# Minibinder mutations against a Bacillota metal-sensitive transcriptional regulator

The target was a metal-sensitive transcriptional regulator from Bacillota, possibly just one domain of the full protein. Its binding site was a mostly helical surface, running roughly from Glu36 to the C-terminus and mixing nonpolar side chains with charged and polar ones.

Target sequence: MIDKEKMSHELKNRLNRIEGQVRGVHKLIDNQATCEDVLIQLAAIKAAVEQVGMKVLGCYMADAVAAQVQQGQDPTSSIDQAIKLLGRLG

The starting binder was a 77-residue minibinder with three helices.

Starting sequence: MSLEELVEKLKKLYEELAKKLTKRWRKTLKDDPAFSKAMSDEKIEEMVEEFKKQAEELGKEDLESMIKTLEEEIKKN

Computed backbone of the complex, before any changes:
């Protein structure tokens, strides 16, 4: 599907950006940056990874909803289940 | 259910996801001494606000994409 290919491209773009951030940490260490500078960059990387996770979860939900609609089914159950899972995140 | 009702439920889902991830990120930066010692409270809030803006934008983007997908599936019928 066109949507799956577009989504893969967007995910790879985000991962490429994260790869650049990791190489940036390598340069910080080579340049004898402070521990604080490295930790701030690592925090930024953690944030970027979290956002990729959000995108992947969104993709999973999109697939489930589309499949139910295509089968003539009400996608409410898939959405309700996702909301329920979100309520269990600690 | 109507498309309008489905879109509203999906919007709530993405808003809740962005809110939960932002809350968890704030907790991570404030509760872990490695981060809270390395960063001022002002810097932590700056990073949390940036995360929040990006998560909200991502949610809006995903919602828009899903609406287009649902509209296409309805037209096939």
């Amino acid at each position: 599907m066109i949507d799956k290919e577009k989504m893969s491209h967007e995910l790879k773009n985000r991962l490429n950006r994260i790869e650049g951030q990791v190489r940036g940490v390598h340069k910080l260490i080579d340049n004898q940056a402070t521990c604080e500078d490295v930790l701030i960059q690592l925090a930024a990387i953690k944030a970027a990874v979290e956002q990729v996770g959000m995108k992947v979860l969104g993709c999973y939900m999109a697939d489930a909803v589309a499949a139910q609609v295509q089968q003539g089914q009400d996608p409410t159950s898939s959405i309700d289940q996702a909301i329920k899972l979100l309520g269990r995140l600690g | 259910m109507s498309l309008e009702e489905l879109v509203e439920k999906l919007k709530k889902l993405y808003e809740e996801l962005a809110k939960k991830l932002t809350k968890r990120w704030r907790k991570t930066l404030k509760d872990d001494p490695a981060f809270s010692k390395a960063m001022s409270d002002e810097k932590i809030e700056e990073m949390v606000e940036e995360f929040k803006k990006q998560a909200e934008e991502l949610g809006k983007e995903d919602l828009e994409s899903m609406i287009k997908t649902l509209e296409e599936e309805i037209k096939k019928n």

Nothing here was measured: the structures were predicted, and every binding outcome was inferred from them. Each candidate was made from, and compared with, the best design up to that point, called the parent sequence. All mutations were in the binder, and target residues are identified as such.

## L21D

L21D underperformed in silico. In the parent sequence, Leu21 in helix 1 rested against target Met54, whereas the Asp candidate could not be placed on the target with confidence. Burying a carboxylate against a nonpolar side chain costs hydration and offers little in return, which probably explains the result.

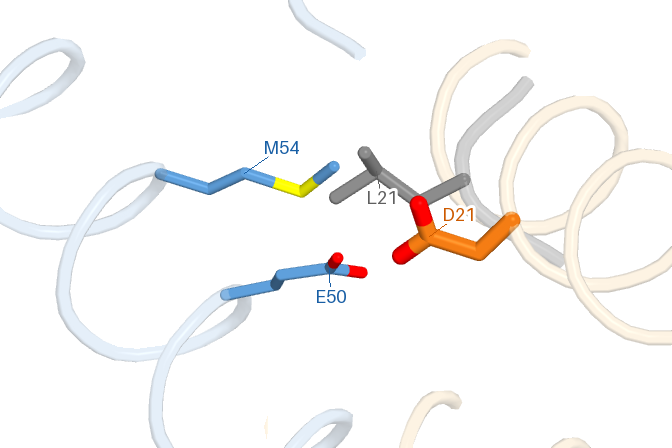
L21D near target Glu50 and Met54, with the old side chain in gray, the new one in orange and target residues in blue. Only one of the repeated predictions is pictured each time, with dashes for its possible hydrogen bonds; a bond that most other predictions lack is treated as absent in the text.

## Y14V/W25D

The Y14V/W25D pair was predicted to be deleterious. Within helix 1, Tyr14 had only grazed target Met54 and Gly58, while Trp25 had covered target Ala43, Lys46 and Ala47. No reliable complex emerged. Exchanging a broad ring for a small charged group beside two alanines seems the likelier cause, although neither mutation was tested alone.

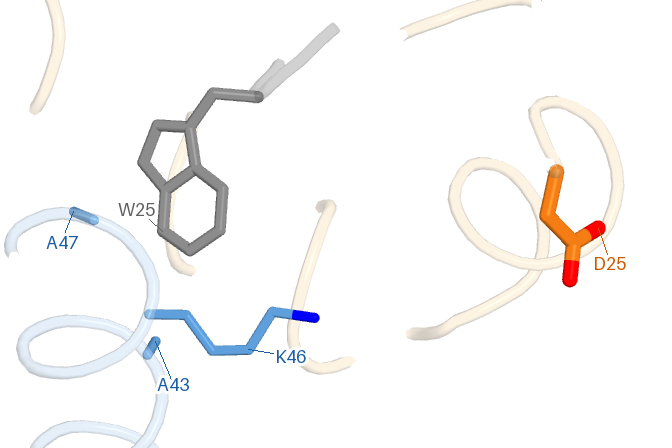
W25D with target Ala43, Lys46 and Ala47, the candidate superimposed on the parent sequence's pose.

## A34G/E73D

A34G/E73D was predicted to be neutral. Position 34 in helix 2 brushed target Leu39 as either Ala or Gly. In helix 3, the shorter Asp73 gave up the glutamate's contact with target Gln70 and hydrogen-bonded to the backbone of target Met1, possibly an even trade. The parent sequence was kept.

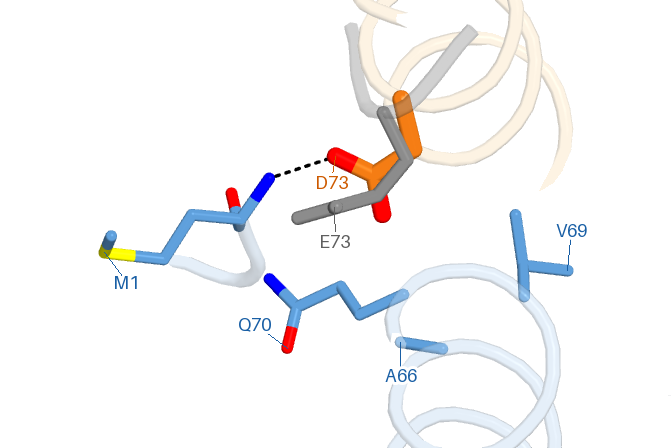
E73D with target Met1, Ala66, Val69 and Gln70.

## L17Y/L21P

With L17Y/L21P, the binder was predicted to bind more weakly. Leu17 had nestled among target Met54, Leu57 and Leu86, with Leu21 sharing Met54 one turn along helix 1. The candidate's placement was uncertain. Proline may have disrupted the helix, or the tyrosine hydroxyl may have suited this nonpolar patch poorly.

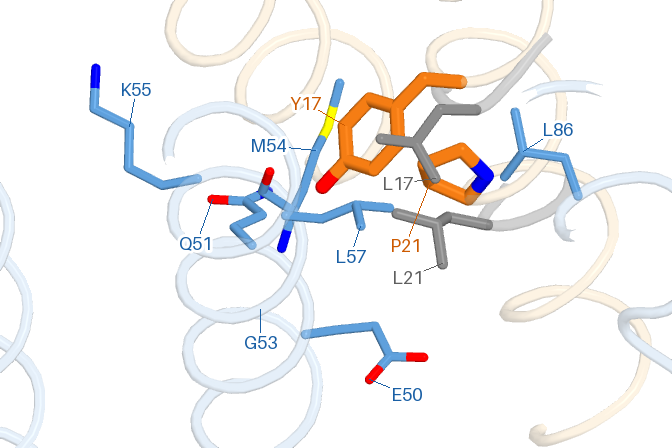
L17Y/L21P near target Met54, Leu57 and Leu86, the candidate superimposed on the parent sequence's pose.

## L17I/T69N

L17I/T69N performed about like the parent sequence in silico and was not retained. Ile17 kept target Met54 and Leu86 but lost Leu57. In helix 3, Thr69 had skimmed target Ala66, whereas Asn69 met target Ile2 and hydrogen-bonded to the backbone of target Met1. Binder Arg24 also swapped its salt bridge with target Glu50 for a hydrogen bond to the backbone of target Gly87. These gains and losses may have cancelled.

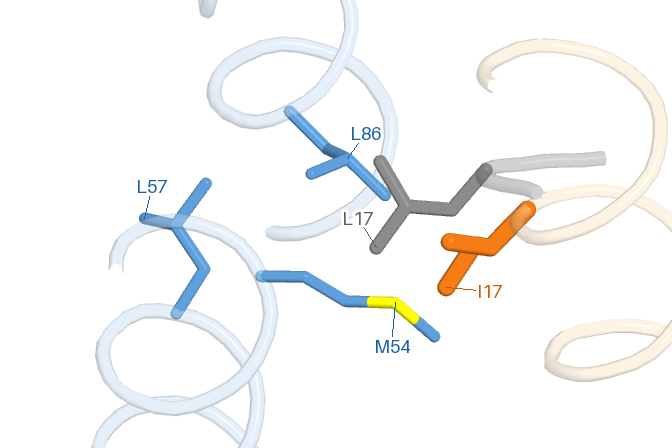
L17I with target Met54, Leu57 and Leu86.

## E61H/T69V

No real change in binding was predicted for E61H/T69V, both in helix 3. Glu61 had lacked a stable partner, but His61 hydrogen-bonded to target Glu10. Val69 lay against target Met1 and Ile2, and binder Leu10 gained target Met61. The contacts did not explain why these additions brought no benefit, and the parent sequence stayed.

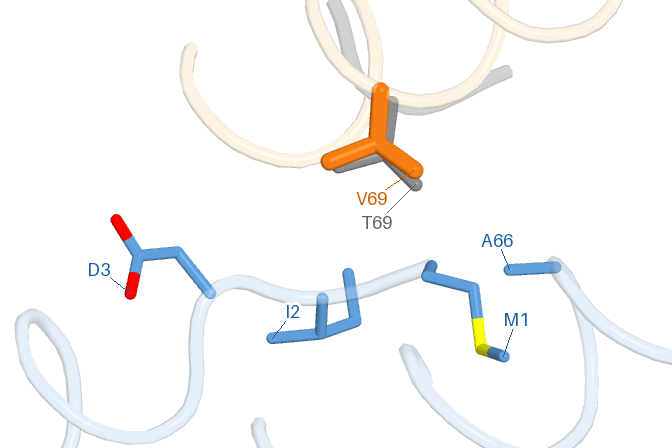
T69V with target Met1, Ile2, Asp3 and Ala66.

## R24I/A55K

R24I/A55K underperformed the parent sequence in silico. Arg24 in helix 1 had formed a salt bridge with target Glu50, and Ala55 in helix 3 had sat just within reach of target Gln51 and Met54. The candidate gave no dependable binding mode. Isoleucine cannot pair with glutamate, but L17I/T69N had tolerated losing that bridge, so crowding by the long, charged Lys55 may also have mattered.

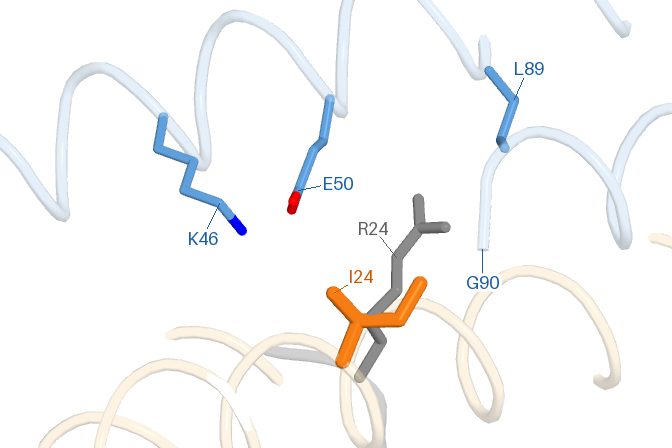
R24I with target Lys46, Glu50, Leu89 and Gly90.

## T28W

The prediction for T28W was neutral, leaving the parent sequence in place. Thr28 in helix 1 had made only slight contact with target Lys46, while the indole lay across both Lys46 and Ala43. However, binder Trp25 lost Lys46, and target Leu39 passed from binder Ala38 to binder Met39. The added bulk seemed mainly to redistribute contacts.

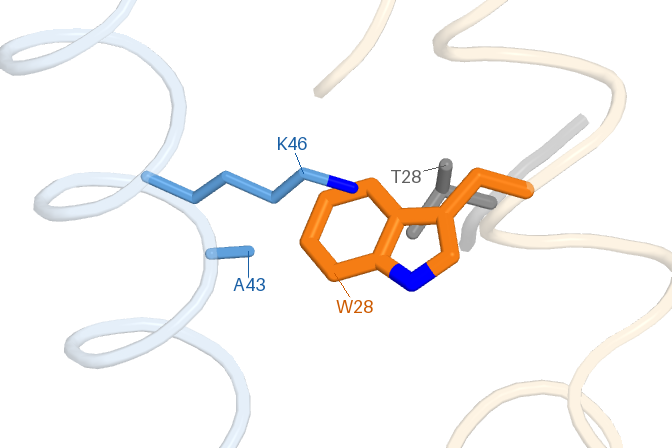
T28W with target Ala43 and Lys46.

## Q54E/E72L

Q54E/E72L was predicted to bind about as tightly as the parent sequence and was set aside. In helix 3, Glu54 stayed against target Gln51 but lost the hydrogen bond that Gln54 had made to it, suggesting that this bond was dispensable. Position 72 had no consistent target partner as Glu or Leu.

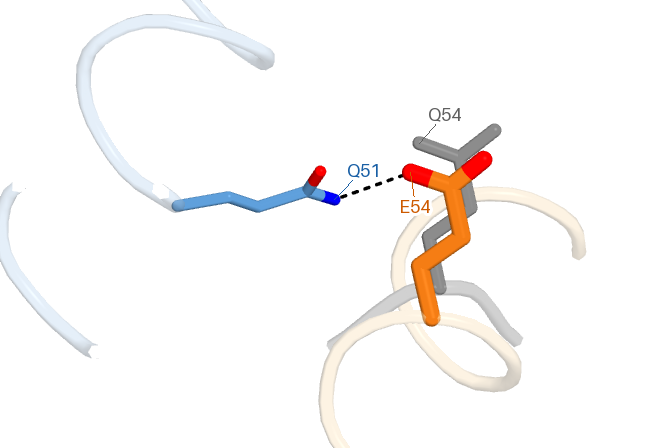
Q54E with target Gln51.

## L29M/A38F

L29M/A38F made no appreciable difference in silico and was not adopted. Met29 in helix 1 settled against target Ala43, which the leucine had only brushed. Phe38 in helix 2 retained the alanine's contact with target Leu39 but lost Glu36. Binder Arg24 additionally reached target Leu89, hydrogen-bonding to its backbone. Larger nonpolar residues appeared to be tolerated, without reward, at this end of the site.

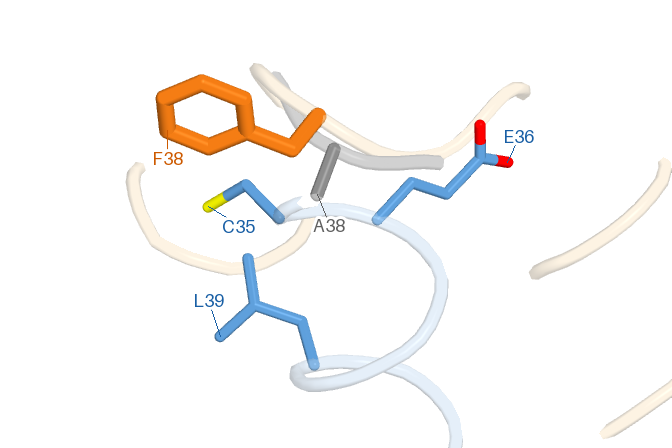
A38F with target Cys35, Glu36 and Leu39.

## L17M/L21F

L17M/L21F outperformed the parent sequence in silico. Met17 preserved the leucine's contacts with target Met54, Leu57 and Leu86 and extended to Gly58 and Met61. Phe21 kept target Met54 and added Leu57. A flexible chain beside a flat ring plausibly let helix 1 fill this hydrophobic patch more completely, though their contributions were not separated. This candidate became the parent sequence.

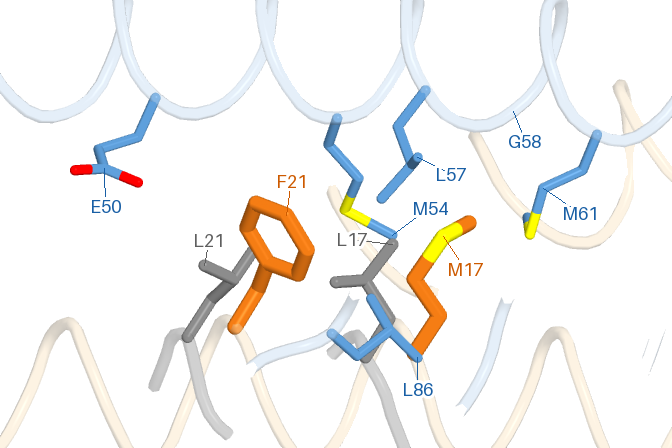
L17M/L21F with target Met54, Leu57, Gly58, Met61 and Leu86.

## A34V

A34V was predicted to be neutral and was not kept. Like Ala and Gly before it, Val34 in helix 2 only skirted target Leu39, suggesting a peripheral position. Elsewhere, binder Lys20 lost target Leu86, and binder Thr69 lost a contact that the parent sequence made with target Met1, at no evident cost.

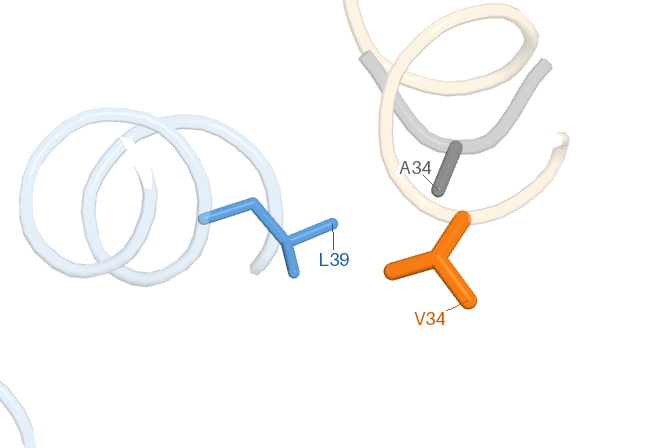
A34V with target Leu39.

## F21Q/D62N

Weaker binding was predicted for F21Q/D62N. Phe21 had covered target Met54 and Leu57, and Asp62 in helix 3 had formed a salt bridge with target Lys55. The candidate could not be positioned reliably. A polar residue at 21 probably suited the patch poorly, as in L21D, but removing the charge at 62 may have contributed too.

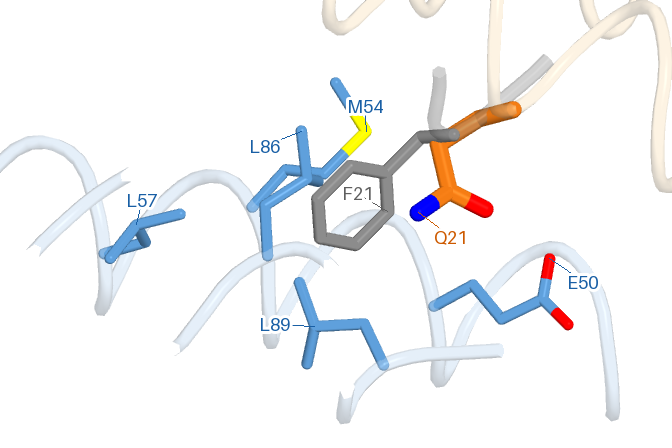
F21Q with target Glu50, Met54, Leu57, Leu86 and Leu89.

## L10K/F51M

L10K/F51M was predicted to be strongly deleterious. Leu10 in helix 1 had leaned on target Ile79. Phe51 in helix 3 had spanned target Ala47, Glu50 and Gln51, with a backbone hydrogen bond to Gln51. No convincing complex was obtained. Placing a charge against isoleucine and removing a broad aromatic face could each have done harm.

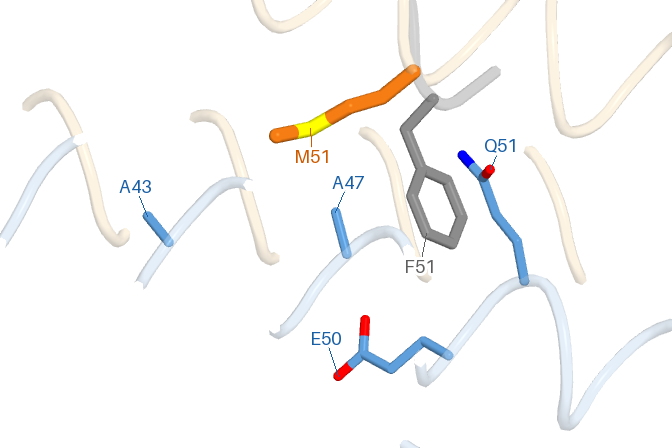
F51M with target Ala43, Ala47, Glu50 and Gln51.

## K20P

K20P underperformed by a wide margin in silico. Lys20 had lain along target Leu86, and the proline candidate had no well-defined placement. Since that contact had disappeared harmlessly in A34V, the backbone was the likelier problem. Proline cannot donate a helical hydrogen bond, and it may have distorted helix 1 right between binder Met17 and Phe21.

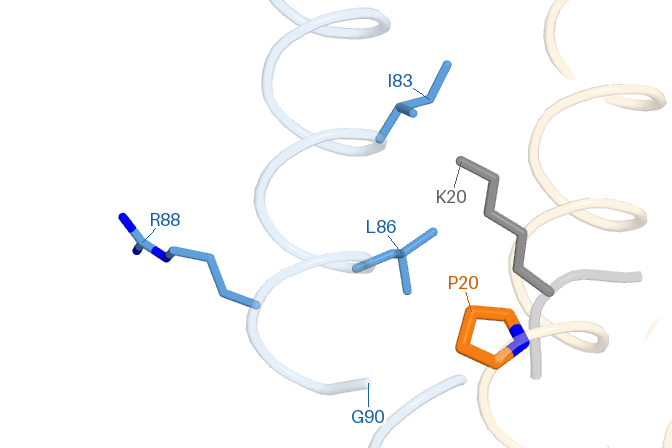
K20P with target Ile83, Leu86, Arg88 and Gly90.

## W25Y

The W25Y candidate was predicted to bind much more tightly. Trp25 in helix 1 had rested on target Ala43, Lys46 and Ala47. Tyr25 maintained the contacts with Lys46 and Ala47 and hydrogen-bonded to the backbone of Ala43. Binder Phe35 also gained target Leu39 and Leu42, and binder Met39 gained target Ala43. The smaller ring probably preserved nonpolar coverage while adding a polar anchor and letting its neighbors settle closer. W25Y joined the parent sequence.

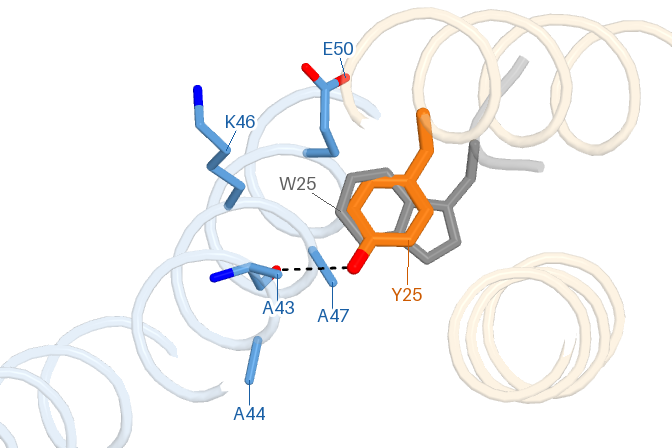
W25Y with target Ala43, Ala44, Lys46, Ala47 and Glu50.

## T69R/E73I

T69R/E73I, late in helix 3, was predicted to be beneficial. Thr69 had contacted target Met1, whereas Arg69 stretched along target Ile2, Asp63 and Ala66 and formed a salt bridge with Asp63. Ile73 kept the glutamate's contact with target Gln70 and added Ala66 and Val69. Binder Met66 gained target Ala66, while binder Asn77 lost a hydrogen bond to the backbone of target Val69.

Candidates with Asn or Val at 69, or Asp at 73, had been neutral, so the charge pair, the extra nonpolar coverage or both may have made the difference. Both mutations were carried into the parent sequence.

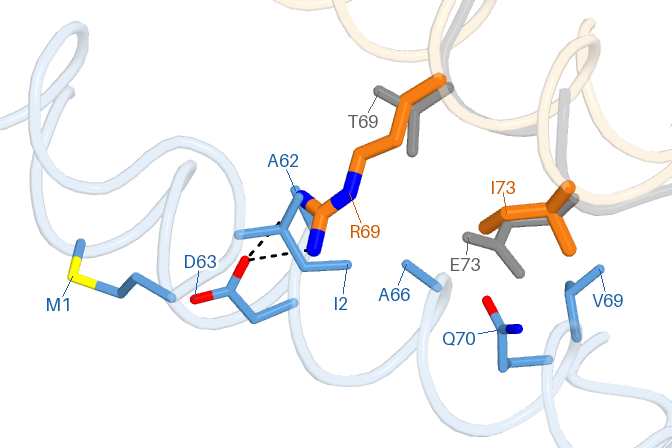
T69R/E73I with target Ile2, Asp63, Ala66, Val69 and Gln70.

## F51N

On its own, F51N was predicted to be deleterious. Where Phe51 in helix 3 had lain across target Ala47, Glu50 and Gln51, the small, polar asparagine only just reached Ala47 and Gln51. Binder Tyr25 also lost target Lys46, and binder Phe35 lost target Leu42. The ring apparently both covered the target helix and supported nearby contacts, so Phe51 was retained.

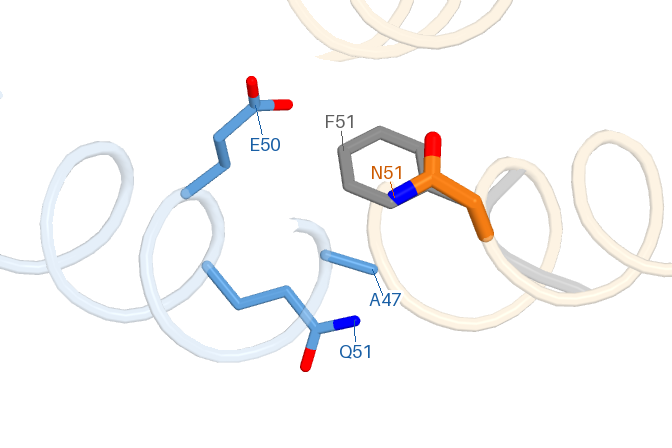
F51N with target Ala47, Glu50 and Gln51.

## M39I

M39I matched the parent sequence in silico and was not taken up. In the loop after helix 2, Met39 had touched target Ile40 and Ala43, while Ile39 touched target Leu39 and Ile40. One nonpolar contact seemed to substitute for another.

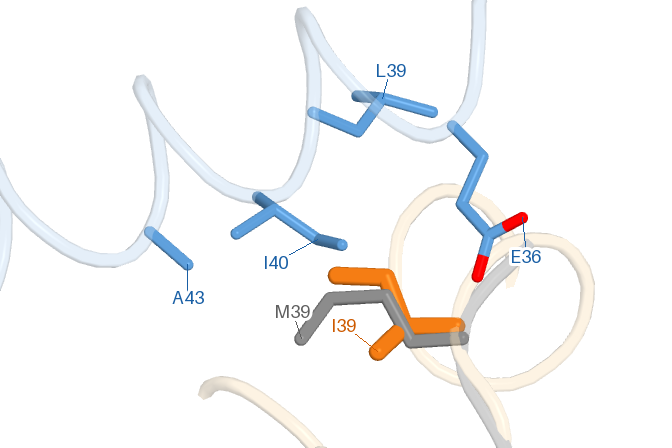
M39I with target Glu36, Leu39, Ile40 and Ala43.

## The best design

The best design carried L17M/L21F/W25Y/T69R/E73I. It far outperformed the starting sequence in silico, and its interface was predicted with confidence.

Final sequence: MSLEELVEKLKKLYEEMAKKFTKRYRKTLKDDPAFSKAMSDEKIEEMVEEFKKQAEELGKEDLESMIKRLEEIIKKN

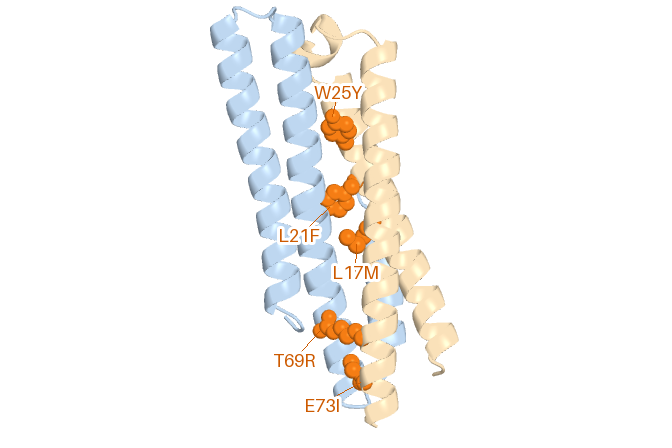
The final complex, with the target in pale blue, the binder in pale orange and the side chains that differ from the start as orange spheres.

## What the predictions favor for this target

The predictions favored an unbroken helix 1 presenting nonpolar side chains to the patch around target Met54, Leu57, Met61 and Leu86, with binder Met17 and Phe21 the best pairing tried. Binder Leu10 and Leu13 continued that face toward target Ile79 and Ile83. Around target Ala47, the models preferred aromatics: Phe at binder position 51 for coverage, and Tyr at 25 for coverage plus a hydrogen bond to the backbone of target Ala43.

Late in helix 3, they favored binder Arg69 opposite target Asp63 together with a nonpolar Ile73 by target Ala66 and Val69. The best design also kept salt bridges from binder Lys9, Arg24 and Asp62 to target Asp80, Glu50 and Lys55, respectively, though none was tested alone.

The predictions argued against proline in the middle of helix 1 and against polar or charged replacements for binder Phe21 and Phe51. Lys10, Asp25 and Lys55 in the binder were also suspect, but appeared only in paired mutations. Changes at binder positions 28, 29, 34, 38 and 39 brought no predicted gain, even when they added contacts.